# Side-chain swaps in a nanobody against an archaeal Sm protein

Target, an Sm domain-containing protein from Archaea: MEPSRKPLNVLSRSVNSYIIIKLKDGLEYRGVMTQCDGYMNIVLEGATEYLDGQPSTNYGNVFIRGNNILYIILDAKRQVPP

Starting binder, a nanobody (VHH): EVQLVESGGGLVQPGGSLTLSCAASGFTFSTYTMAWYRQAPGKKRELVAGISSTGGTYYMDSVKGRFTISRDNAKNSVYLQMNSLRAEDTAVYYCATNGRSLILLLNEGAYGLWGQGTLVTVSS

Here is the predicted structure of the unmutated complex.
């Protein structure tokens, strides 16, 4: 069974763009979203961790389950897909 | 002492099954994402499966539907159930953690703790 794609159309249109994801543990990850699915599972490339607005570690390519996301900021920086 | 210890590897025929276990000690296991990687001879180490502290799972495409990762926080253990094994699954399997709760690293570069590995050989 495929999940519905219509409620996530805004997210799918932002694939290959730079986004900011805030997780339920209070950490924030910023990077290029290269994949997302109907459950809001997301792959970020070049993901840098931020705490209190300060960058810390670049973890590279990360997978994030949608249920752990508090919010996503799309359009955090306009980027042309590579 | 902080460590991860894998077990359960062995020789198995194609189509068979194995369960790998990874016992963690010396840290608060329940708060960390755990992952299984594998490395075949002459190949780069690759992510097989991961499980976040909240139980969310990830699988590489070639093992989806055949492998299941699970965790038992009361036993400080993570498991990899491997079914329908194929010759291409032959590798040393490693347990690892990235020290983070909710992200799974798709590359190995930022992992700080690794087990010693357990060998799985699939051959007829």
């Amino acid at each position: 069974m495929e999940p519905s794609r219509k409620p996530l159309n805004v997210l799918s249109r932002s694939v290959n763009s730079y986004i900011i994801i805030k997780l339920k543990d209070g950490l924030e990850y910023r990077g290029v979203m290269t994949q997302c699915d109907g459950y809001m599972n997301i792959v970020l490339e070049g993901a840098t961790e931020y705490l209190d607005g300060q960058p810390s570690t670049n973890y590279g390519n990360v997978f994030i389950r949608g249920n752990n996301i508090l919010y996503i900021i799309l359009d955090a920086k306009r980027q042309v897909p590579p | 002492e902080v460590q991860l210890v894998e077990s359960g590897g062995g020789l198995v025929q194609p189509g068979g099954s194995l369960t790998l276990s990874c016992a963690a000690s010396g840290f608060t296991f329940s708060t960390y994402t755990m992952a299984w990687y594998r490395q075949a001879p002459g190949k780069k180490r690759e992510l097989v499966a991961g499980i976040s502290s909240t139980g969310g799972t990830y699988y590489m495409d070639s093992v989806k539907g055949r492998f299941t990762i699970s965790r038992d926080n009361a036993k400080n253990s993570v498991y990899l159930q491997m079914n329908s094994l194929r010759a291409e699954d032959t590798a040393v399997y490693y347990c690892a953690t990235n020290g983070r709760s909710l992200i799974l690293l798709l590359n190995e570069g930022a992992y700080g703790l690794w087990g010693q590995g357990t060998l799985v050989t699939v051959s007829s």

The target's site combines strand residues L23, L27, Y29, V43, E49 and V62 to I64, loop residues K24, D25, Y59 to N61 and R65, and helical N67 and N68. Numbering runs sequentially along each chain and follows no antibody scheme.

All structures and binding effects here come from computation, not measurement. Every swap is in the binder, and each mutant is built on and compared with the running best, initially the starting sequence.

## L105P

Problem: Would L105P be a gain or a loss for binding?

Solution: A predicted gain, so this mutant becomes the running best. The CDR3 leucine rests against target Y59, whereas proline only grazes Y59, N61 and V62. Binder R100 also settles against target E49. Proline restricts the backbone, so it may help by holding the loop in a suitable shape.

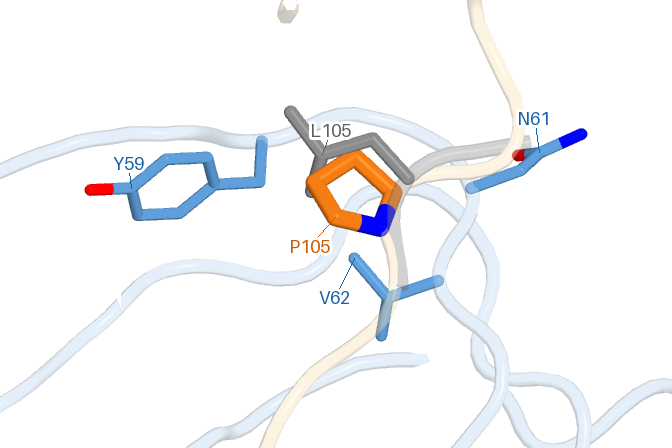
L105P, with the old side chain in gray, the new one in orange and target Y59, N61 and V62 in blue. Only one of the repeated predictions is pictured each time, with dashes for its possible hydrogen bonds; the text counts only contacts that most of the models share.

## L102G

Problem: If you try L102G, what outcome for binding do you anticipate?

Solution: A predicted decline, so leucine stays. This CDR3 residue nestles among target L23, K24, D25 and N68, while glycine merely brushes L23 and N68. Removing the side chain probably leaves a gap and loosens the loop.

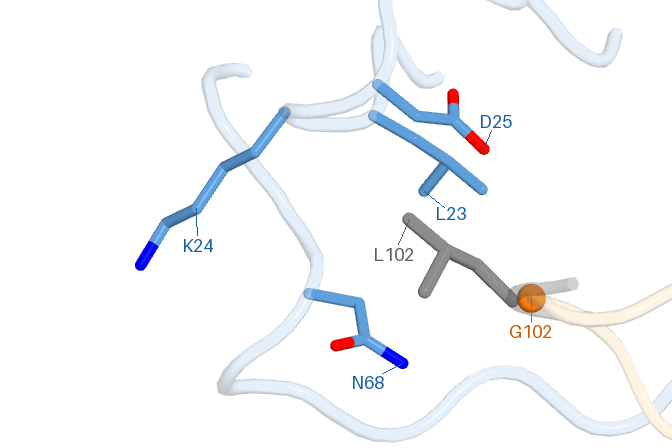
L102G beside target L23, K24, D25 and N68.

## R100Y

Problem: Determine whether binding rises after R100Y.

Solution: No, predicted binding falls, and arginine is kept. From CDR3, it lies against target L27, E49 and Y59, forming a salt bridge with E49 and a hydrogen bond to Y59. Tyrosine retains only the packing with Y59. Its neutral ring cannot pair with the acid's charge, which likely explains the cost.

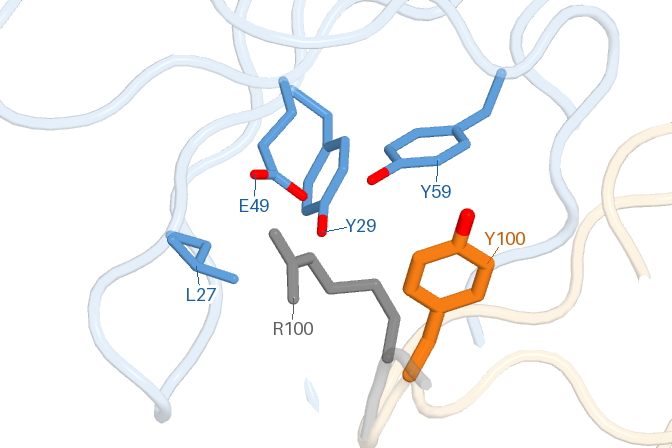
R100Y with target L27, Y29, E49 and Y59.

## L102K

Problem: Is L102K a gain or a loss for binding?

Solution: A computed loss, and the swap is dropped. Lysine touches target N68 and makes a backbone hydrogen bond to it, but gives up leucine's contacts with L23, K24 and D25. Taken with glycine, this suggests that the position needs nonpolar bulk, even with the acidic target D25 nearby.

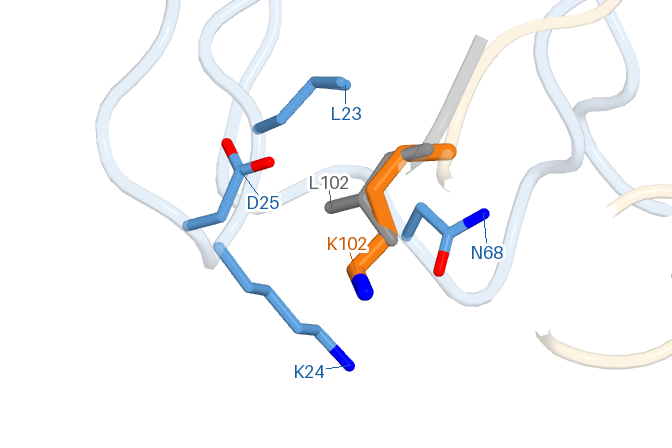
L102K near target L23, K24, D25 and N68.

## N107D

Problem: What outcome do you anticipate from N107D?

Solution: A predicted improvement, which carries forward. The CDR3 asparagine only skims target Y59, G60 and N61. Aspartate sits against N61 and hydrogen-bonds to it, including to its backbone. The residues are similar in size, so the benefit plausibly comes from the carboxylate being a stronger hydrogen-bond acceptor.

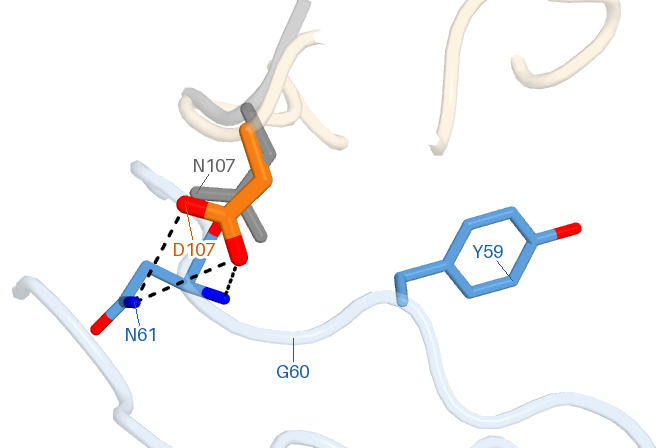
N107D alongside target Y59, G60 and N61.

## G56D + D107Q

Problem: Does binding rise after G56D + D107Q?

Solution: No, modelled binding falls, and neither swap is kept. In CDR2, glycine hardly reaches target R65, while aspartate meets it in a salt bridge and hydrogen-bonds to target N68. In CDR3, glutamine touches target G60 and N61 and preserves the bond to the N61 backbone, but loses aspartate's other bond to that residue. That loss may outweigh the new salt bridge, although neither swap is tested alone.

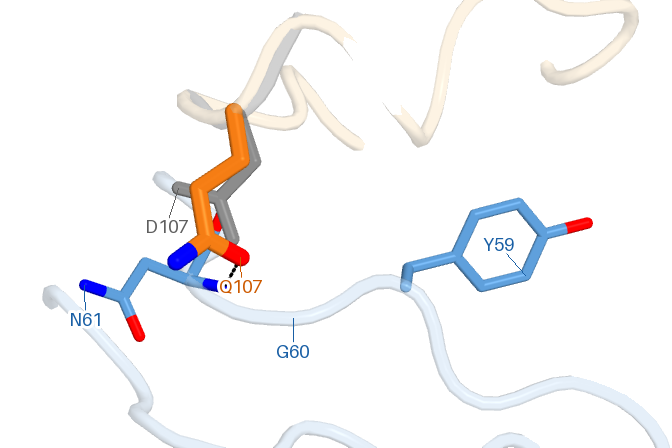
The D107Q swap with target Y59, G60 and N61.

## L102G with D107 in place

Problem: Would L102G be a gain or a loss now that the binder carries D107?

Solution: A predicted loss again, leaving the running best unchanged. Leucine's packing with target L23, D25 and N68 fades to glancing contact with those residues and I64. The bonds made by binder D107 apparently do not remove the need to fill this space.

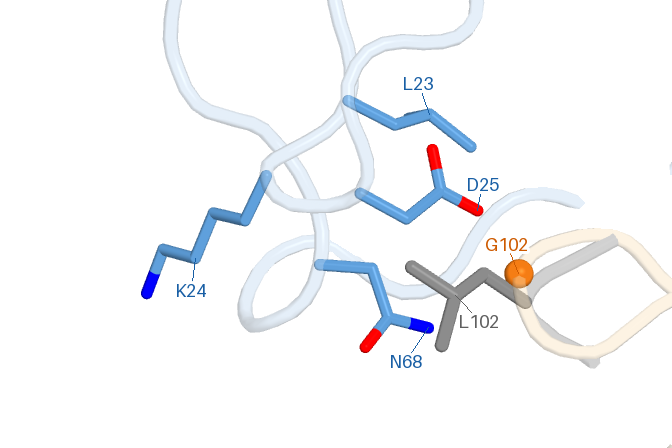
L102G amid target L23, K24, D25 and N68.

## Y58N

Problem: If you try Y58N, what do you expect for binding?

Solution: A large predicted decline, so tyrosine remains. Both residues contact target F63 from CDR2. The mutant even adds a backbone hydrogen bond from binder T57 to target R65 and a hydrogen bond from binder S101 to target D25. These contacts do not explain the drop, though a small polar amide may cover phenylalanine much less well than an aromatic ring does.

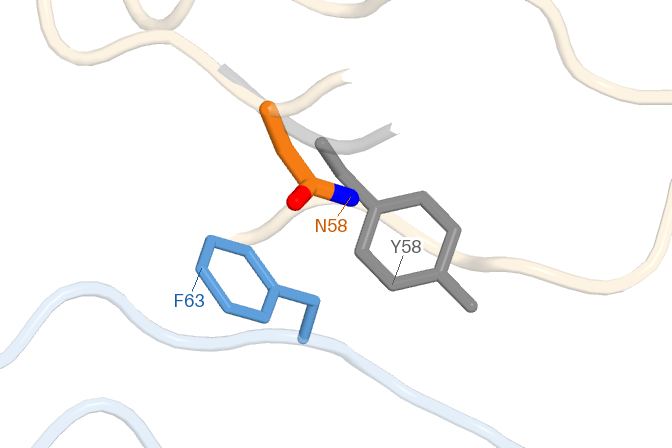
Y58N next to target F63.

## I103F

Problem: Determine whether binding rises after I103F.

Solution: No, computed binding falls sharply, and isoleucine stays. In CDR3, it fits against target Y29, Y59 and I64. Phenylalanine touches these as well as V62. Meanwhile, binder L102 gains contact with target K24 and a backbone hydrogen bond to N68, while binder R100 loses target L27. The contacts alone do not account for so large a penalty, but the rigid ring may crowd the site and displace its neighbors.

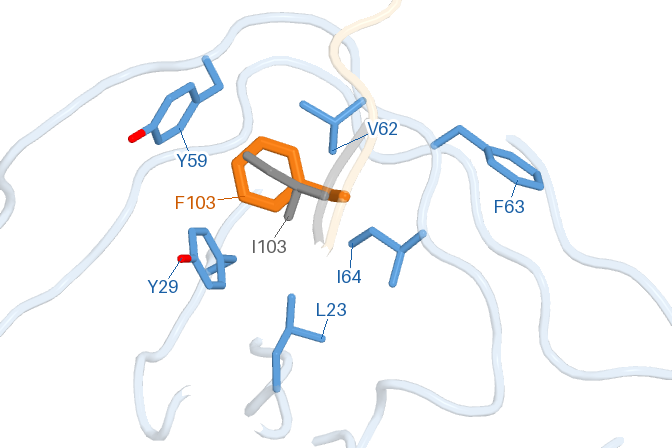
I103F among target L23, Y29, Y59, V62, F63 and I64.

## L104I

Problem: Would L104I be a gain or a loss for binding?

Solution: A predicted gain, and isoleucine joins the running best. Both CDR3 residues lean on target F63 and share a main-chain hydrogen bond with it, so the contacts reveal no cause. Isoleucine branches close to the backbone and favors extended conformations, which may suit pairing with the target's strand.

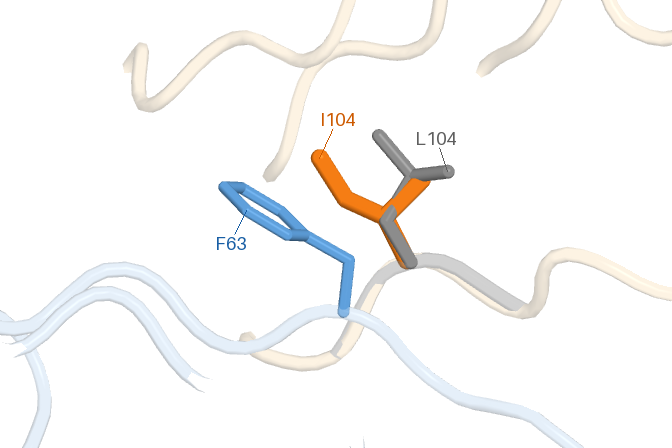
L104I beside target F63.

## L106V

Problem: What outcome do you anticipate from L106V?

Solution: A modelled decline, so leucine is retained. From CDR3, it spans target V43, N61, V62 and F63. Valine keeps only the N61 contact and its main-chain hydrogen bond, and is probably too short for the nonpolar patch. Binder P105 gains packing with target V62, but binder R100, I103 and D107 lose theirs with target E49, V62 and N61, respectively.

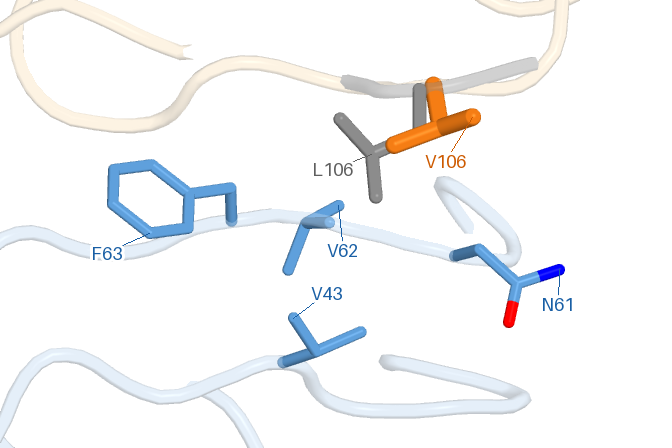
L106V with target V43, N61, V62 and F63.

## A110W

Problem: Does binding rise after A110W?

Solution: No, predicted binding falls steeply, and alanine stays. This CDR3 residue only grazes target Y59, whereas tryptophan presses against target T57 and Y59 and hydrogen-bonds to the Y59 backbone. However, binder L106 loses target V43 and F63, and binder D107 loses its bond to the target N61 backbone. The bulky ring seems to pry more valuable contacts apart.

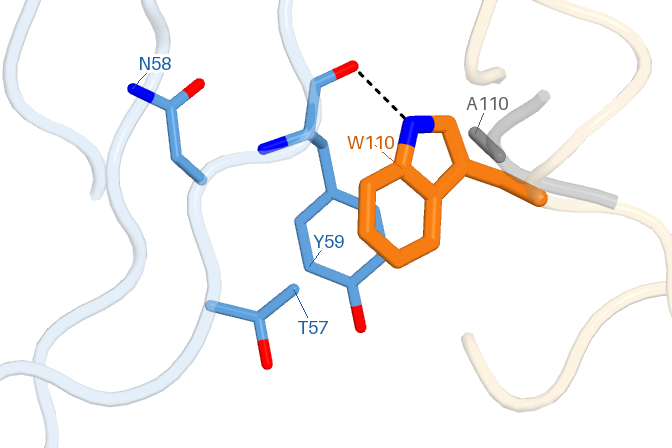
A110W near target T57, N58 and Y59.

## Y32R + T54D

Problem: Would Y32R + T54D be a gain or a loss for binding?

Solution: A computed gain, and both swaps carry forward. Position 32 in CDR1 has no lasting target contact as either residue. In CDR2, aspartate hydrogen-bonds to target N68 just as threonine does, while binder R100 loses its hydrogen bond to target Y59. The contacts leave the gain unexplained. The new charges may matter, but neither swap can be credited individually.

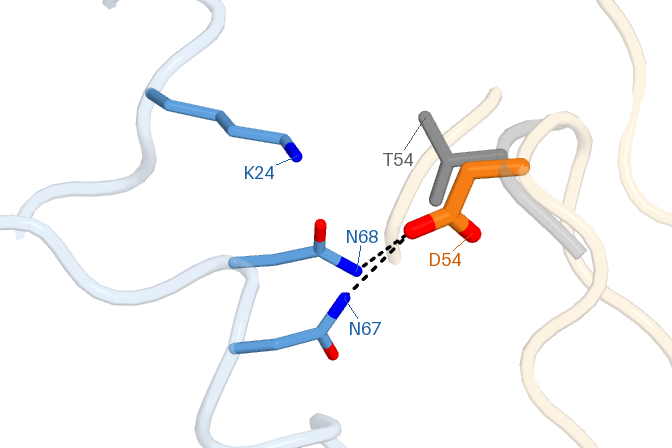
The T54D swap with target K24, N67 and N68.

## I104L

Problem: If you try I104L, what outcome do you anticipate?

Solution: A predicted decline, so isoleucine keeps its place. Packing and main-chain bonding with target F63 persist with either residue. The reversal agrees with L104I and supports a preference for isoleucine's shape at this CDR3 position.

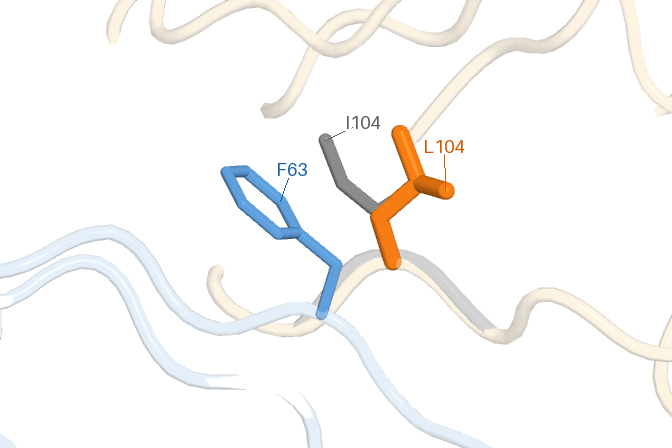
I104L next to target F63.

## R100K

Problem: Determine whether binding rises after R100K.

Solution: No, predicted binding stays about flat, and the running best keeps arginine. Lysine preserves the salt bridge to target E49 and the contact with Y59, though not the packing with L27 and E49. Set beside R100Y, this suggests that positive charge matters more than arginine's exact shape.

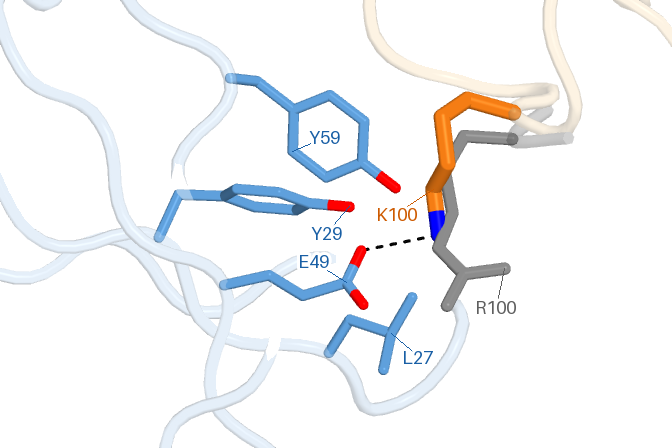
R100K alongside target L27, Y29, E49 and Y59.

## L106P

Problem: Is L106P a gain or a loss for binding?

Solution: A large predicted loss, and the swap is discarded. The mutant cannot be placed reliably on the target, so its contacts are unknown. Proline lacks a backbone amide hydrogen and leucine's reach, so it could disrupt both the main-chain pairing with target N61 and the packing with V43, V62 and F63.

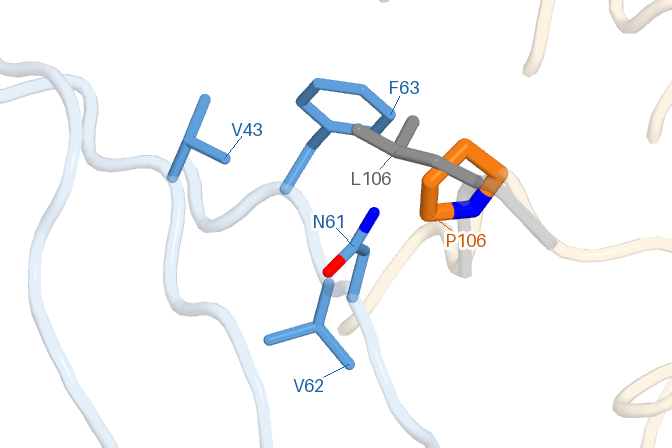
L106P with target V43, N61, V62 and F63.

## Y58N + A110V

Problem: What outcome do you anticipate from Y58N + A110V?

Solution: A computed decline, so neither swap is adopted. Asparagine still meets target F63, and valine sits more firmly on target Y59 than alanine does. Binder R100 regains its hydrogen bond to Y59, while binder I103 loses target V62. Given Y58N alone, the missing ring is the likely cause, but valine's own effect is not isolated.

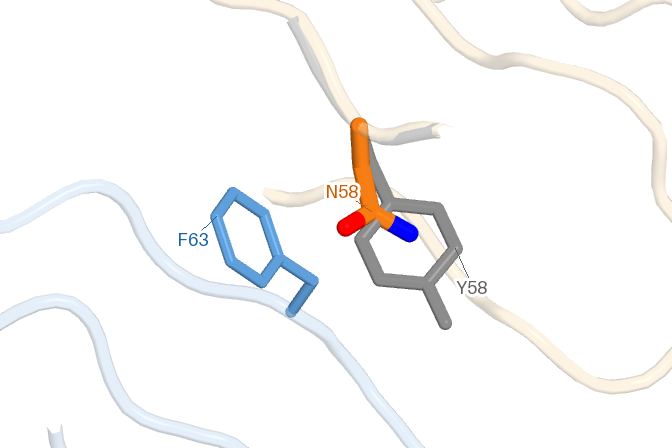
The Y58N swap beside target F63.

## What this target wants from a binder

The overall best design: EVQLVESGGGLVQPGGSLTLSCAASGFTFSTRTMAWYRQAPGKKRELVAGISSDGGTYYMDSVKGRFTISRDNAKNSVYLQMNSLRAEDTAVYYCATNGRSLIIPLDEGAYGLWGQGTLVTVSS

It carries Y32R + T54D + L104I + P105 in place of L105 + N107D, has a confidently modelled interface, and is predicted to bind far better than the start.

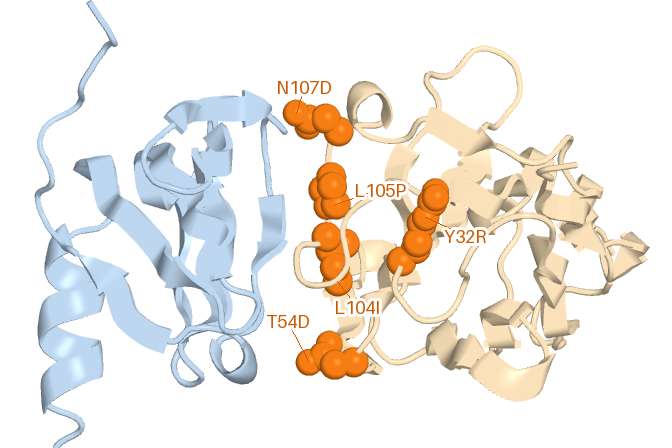
The final complex, with the target in pale blue, the binder in pale orange and side chains that differ from the start as orange spheres.

The predictions favor a CDR3 whose backbone pairs with target F63 and N61 through binder I104 and L106, with proline between them. They favor well-fitted aliphatic side chains: leucine at 102 against target L23, isoleucine at 103 against Y29, Y59 and I64, and leucine at 106 reaching V43 and F63.

Around this core, they favor a positive charge at binder 100 for target E49, aspartate at 107 for target N61, and tyrosine at 58 against target F63. Binder R32 and D54 are supported only as a pair.

The predictions argue against glycine or lysine at 102, tyrosine at 100, asparagine at 58, valine or proline at 106, and large rings at 103 or 110, even where such swaps add new contacts.